The target is ureidoglycolate hydrolase from Rhodocyclales, or possibly one domain of it.

Target sequence: MNGGLHLLPALPLSAEAFAPFGQVIECAGHAGYAINEGSSQRFTDLAQLEADAEGRLALSIFRAEARQAPFALSCLERHPLGSQAFMPLHGQAFLVVVAETRPTSARAAPESLRVFVSNGRQGINFRRGVWHHPLLALSAGDFLVADRLGPGDNCEAVDIAGWQVGIAR

The starting design was a 71-residue helical minibinder: SDEELQEAAKKEIEALAKFGILILEKNFTEKALKNILEDFEDIMKNLNEEVKKKAEEAMKKVVEVYKKARQ

The site on the target spans three patches: G4, L5 and H6 near the N-terminus, a loop and short helix from R102 to E111, and G162 through V165. All structures and outcomes here were computed, and none was measured in an experiment.

## Variant 1: L5A

Predicted affinity for the L5A variant went down. The binder's L5, in helix 1, had rested against target P103 and T104, while alanine made no lasting contact. The methyl group was probably too short to reach that loop. The starting design remained the running best.

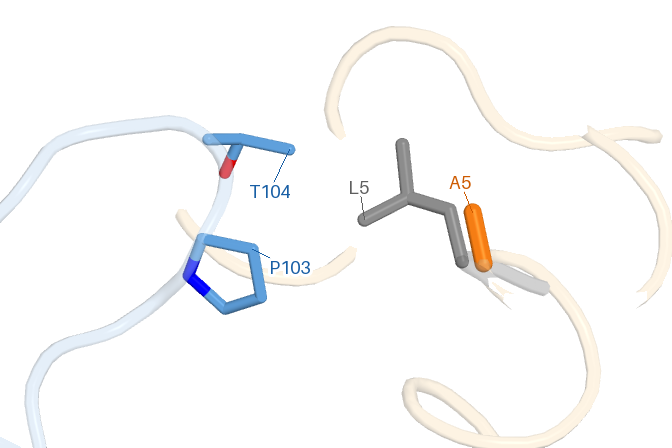
L5A beside target P103 and T104, with the old side chain in gray, the new one in orange and target residues in blue. Here and below, any dashes link polar atoms that lie close in one sampled model; the text counts only contacts that most of the models share.

## Variant 2: E12D/A15I

E12D/A15I severely compromised predicted affinity and was dropped. In helix 1, E12 had formed a salt bridge with target R102, and A15 had sat against target E111. The variant could not be placed reliably. Aspartate may fall short of the arginine, or isoleucine may crowd the surface, but neither edit was tested alone.

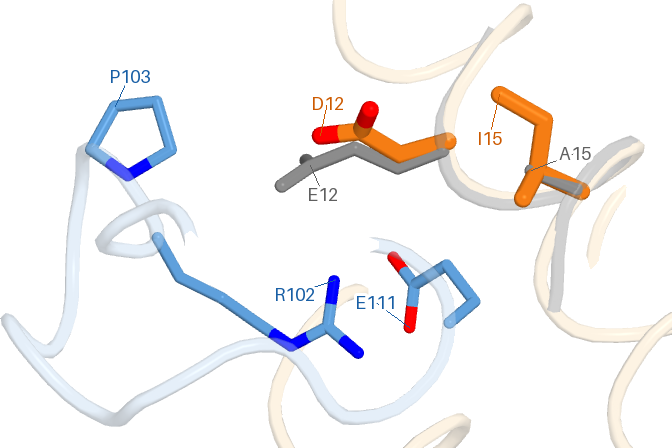
E12D/A15I laid onto the earlier pose, with target R102, P103 and E111.

## Variant 3: L22Q

The prediction for L22Q was flat binding. Leucine in helix 1 had only grazed target H6, and glutamine lay more fully against it. This position seemed to tolerate a polar side chain without profiting from it, and L22 stayed.

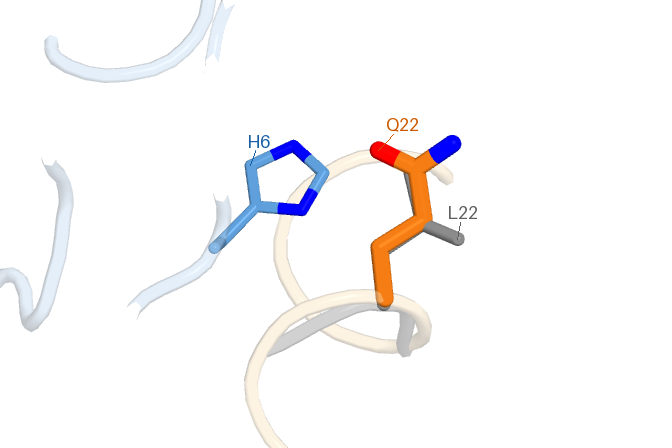
L22Q beside target H6.

## Variant 4: F19R

Modelled binding after F19R moved sharply downward. The F19 ring, on helix 1, had covered target P110, E111 and V165, and with arginine no dependable binding arrangement emerged. Despite the nearby glutamate, a flexible, charged chain was probably a poor substitute for a ring against proline and valine. F19 stayed.

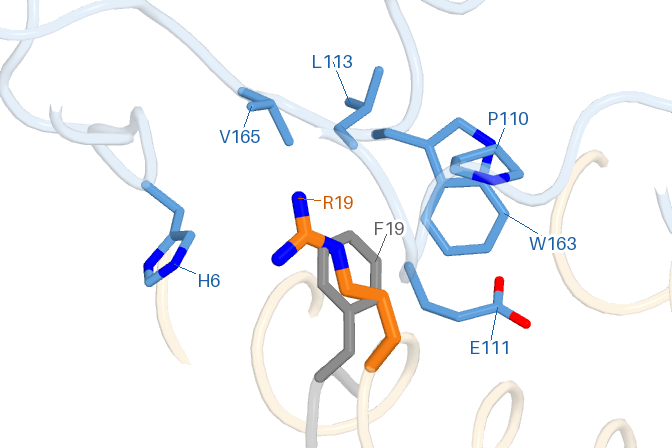
F19R with target residues including P110, E111 and V165.

## Variant 5: K26E

Predicted affinity for K26E went up. At the end of helix 1, lysine had leaned on target G4 and L5, whereas glutamate settled against target H6. The binder's T29 also gained a hydrogen bond to target Q164, though N27 stopped packing against that residue. An acid may suit the histidine's neighborhood better than a base. This became the running best.

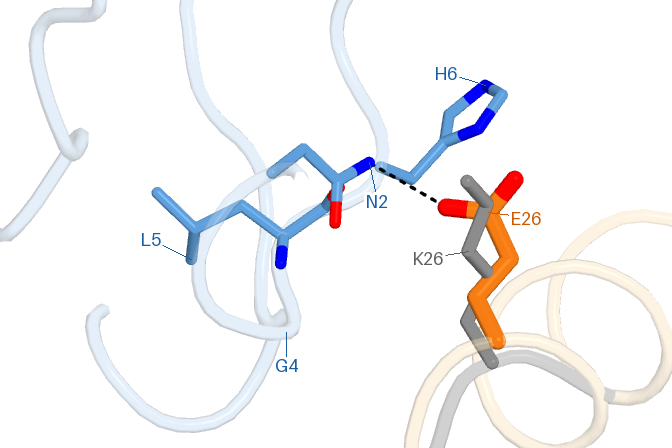
K26E with target N2, G4, L5 and H6.

## Variant 6: N27Q

Predicted affinity was badly compromised by N27Q. In the loop after helix 1, N27 had hydrogen-bonded to the backbone of target G4, while its own backbone bonded to target Q164. Glutamine still touched both residues but traded those bonds for one to the Q164 backbone, and T29 lost its bond too. One extra methylene apparently upset a closely spaced network, so N27 was retained.

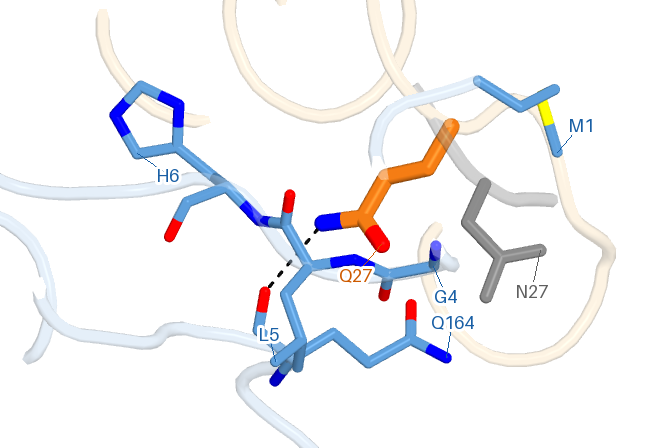
N27Q with target residues including G4 and Q164.

## Variant 7: L5E

For L5E, the computed call was weaker binding, and the edit was discarded. The binder's leucine had touched target P103, but glutamate found no stable partner. Together with the alanine result, this suggested that the position needs both reach and a nonpolar surface.

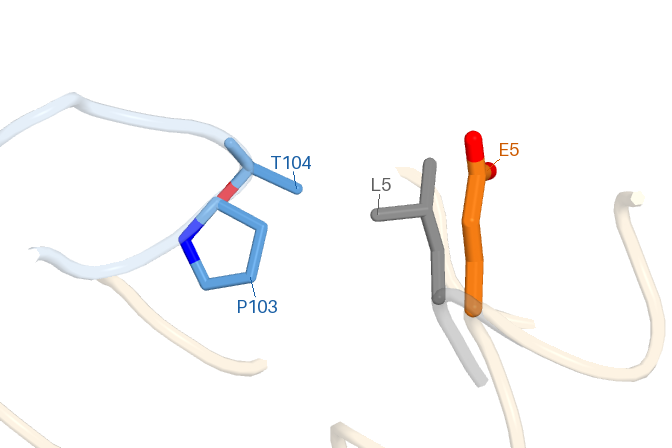
L5E beside target P103 and T104.

## Variant 8: F19D

Modelled binding after F19D moved downward. The ring's contacts with target P110, E111 and V165 disappeared, and the binder took a different pose, with aspartate forming a salt bridge to target R107. Both charges had now fared worse than phenylalanine, pointing to a need for hydrophobic cover here. F19 stayed again.

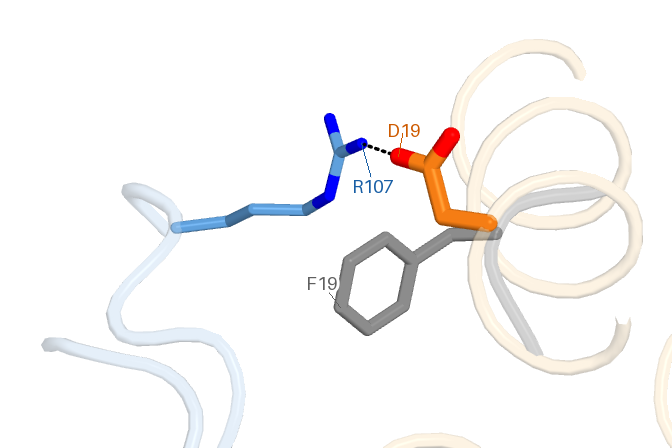
F19D near target R107, with the old binder laid onto the new pose.

## Variant 9: L22I/E26D

Predicted affinity for L22I/E26D went down, leaving the running best unchanged. Isoleucine lay against target H6 as leucine had, while aspartate replaced glutamate's packing on H6 with a hydrogen bond. The shorter acid or the branched isoleucine may have fitted less well, but their effects could not be separated.

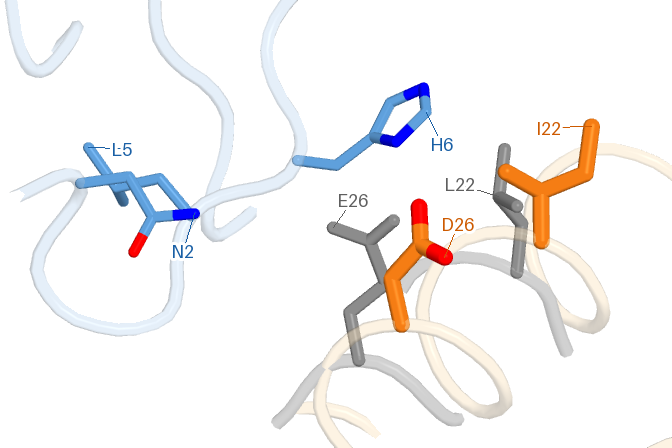
L22I/E26D with target N2, L5 and H6.

## Variant 10: D39E/K54L

D39E/K54L improved predicted affinity and became the running best. In the preceding best, D39 on helix 2 had paired with target R107 alone. Glutamate reached both R102 and R107 and kept the contact with target P110. The binder's E26 and N27 also gained hydrogen bonds to the target's H6 backbone and Q164, respectively, while T29 lost its bond.

Position 54, in helix 3, made no sustained target contact before or after. The longer acid is a plausible explanation, but K54L could have contributed through the binder's fold.

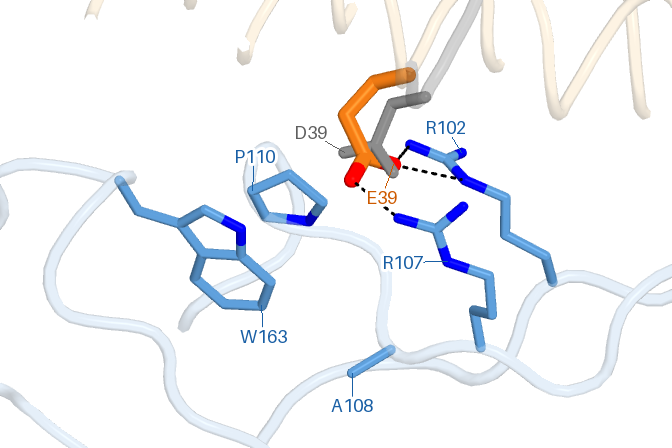
D39E with target residues including R102, R107 and P110.

## Variant 11: R70K

The prediction for R70K was essentially unchanged binding. Neither side chain engaged the target from the end of helix 3. Elsewhere, E26 lost its bond to the target's H6 backbone and N27 its packing on target Q164, at no evident cost. R70 stayed.

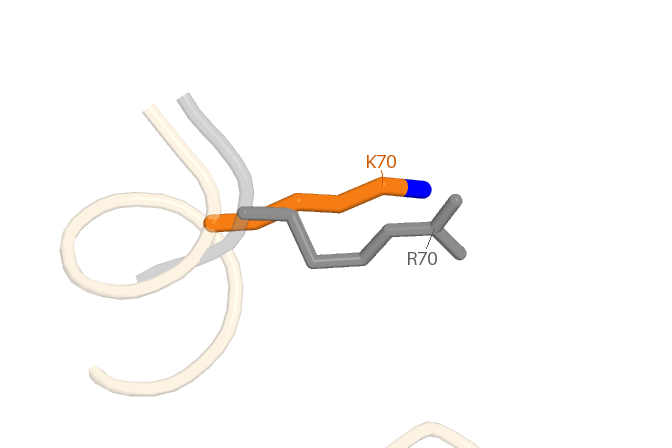
R70K, with no target residue close enough to draw.

## Variant 12: E39L

Modelled binding after E39L fell below the running best. Leucine touched target P110 and W163 but gave up both salt bridges, and the binder's D42 lost its own to target R102. The added nonpolar contact apparently could not make up for leaving the arginines with fewer polar partners. E39 was kept.

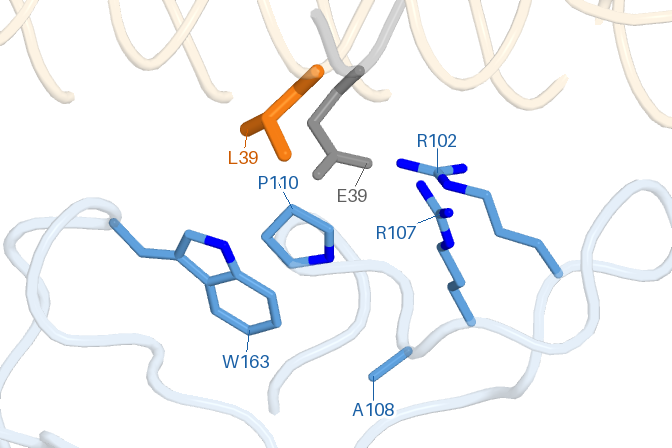
E39L with target residues including R102, R107, P110 and W163.

## Variant 13: F28P

Predicted affinity for F28P went up, making it the running best. Phenylalanine in the binder's loop had touched target M1, whereas proline had no persistent target contact. Its neighbors regrouped around target Q164: N27 exchanged its side-chain hydrogen bond for one from its backbone, T29 regained its bond, and A32 packed alongside. Proline restricts backbone motion and may have held the loop in a favorable shape.

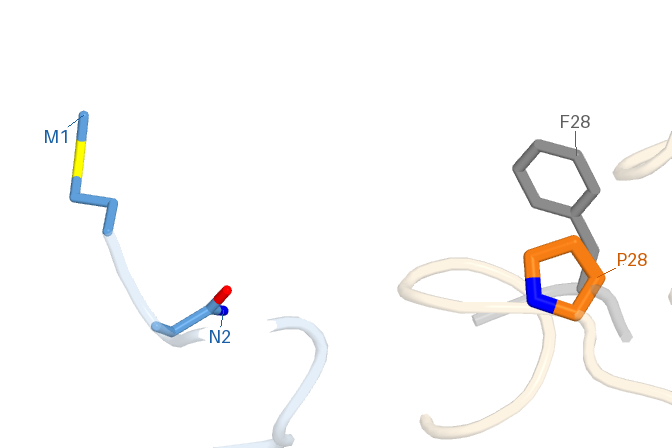
F28P near target M1 and N2.

## Variant 14: K45E

Predicted affinity was unaltered by K45E. Neither residue, in the loop after helix 2, held a contact with the target, which likely explains why reversing the charge mattered so little. K45 stayed.

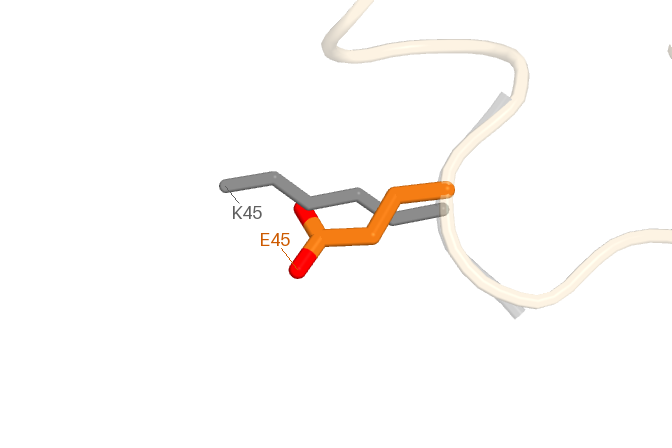
K45E, with no target residue near enough to show.

## Variant 15: A15G/E39N

The computed call for A15G/E39N was about level binding, so neither edit was carried forward. Glycine kept only a faint contact with target E111. Asparagine replaced the two salt bridges with a hydrogen bond to target R102 and still touched P110. Set beside E39L, this suggested that polarity may matter more than charge at 39, although A15G could have masked a cost.

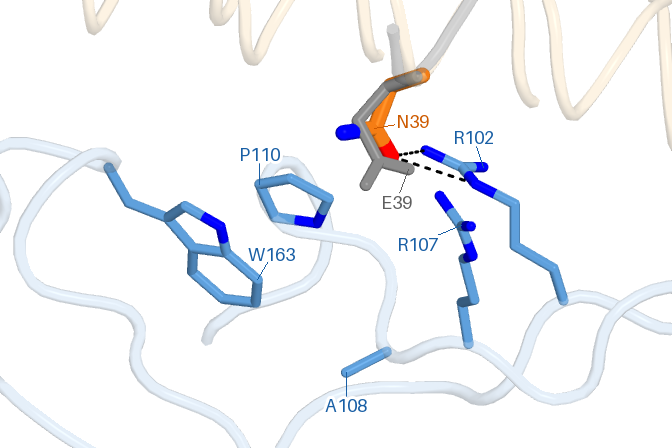
E39N with target residues including R102, R107 and P110.

## Variant 16: I43A

Modelled binding after I43A dropped steeply, and I43 was retained. Isoleucine on helix 2 had pressed against target R102, which alanine scarcely reached. The binder's N27 and A32 also lost their packing on target Q164. Arginine has a long nonpolar stem, and I43 may brace it for its salt bridges while supporting the binder's own helices.

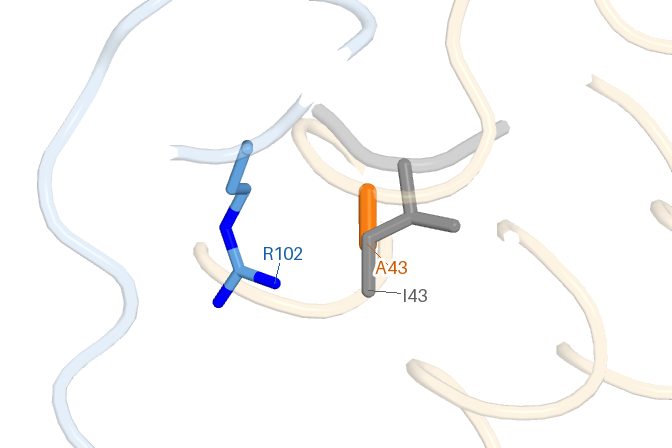
I43A beside target R102.

## What the target wants

The best design overall was variant 13, which carried K26E, F28P, D39E and K54L. Its predicted binding was far better than the start's, with a confidently modelled interface.

Final sequence: SDEELQEAAKKEIEALAKFGILILEENPTEKALKNILEEFEDIMKNLNEEVKKLAEEAMKKVVEVYKKARQ

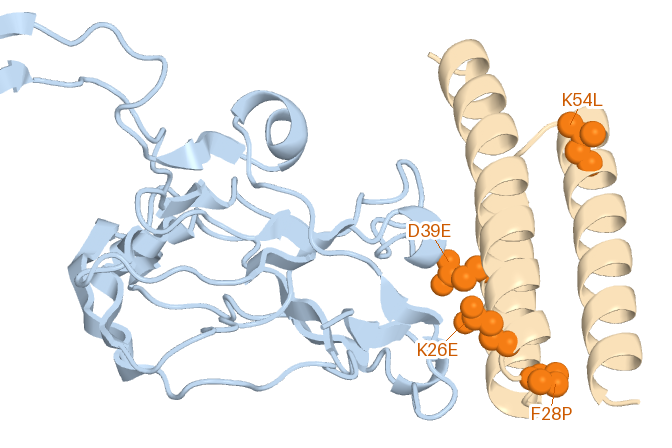
The final complex, with the target in pale blue, the binder in pale orange and side chains that differ from the start as orange spheres.

The predictions favor three substantial hydrophobic side chains on the binder: L5 against target P103, F19 over P110, E111 and V165, and I43 against R102. Around target R102 and R107, they favor polar partners, supplied here by E12, E39 and D42, with some room for a neutral amide at 39. Near target G4, H6 and Q164, they favor glutamate at 26, the short asparagine at 27 and proline at 28.

The edits to avoid, by these predictions, are alanine at 5 or 43, glutamate at 5, either charge at 19, glutamine at 27 and leucine at 39, along with the pairs E12D/A15I and L22I/E26D. Binder positions 45 and 70, away from the interface, appear freer to vary.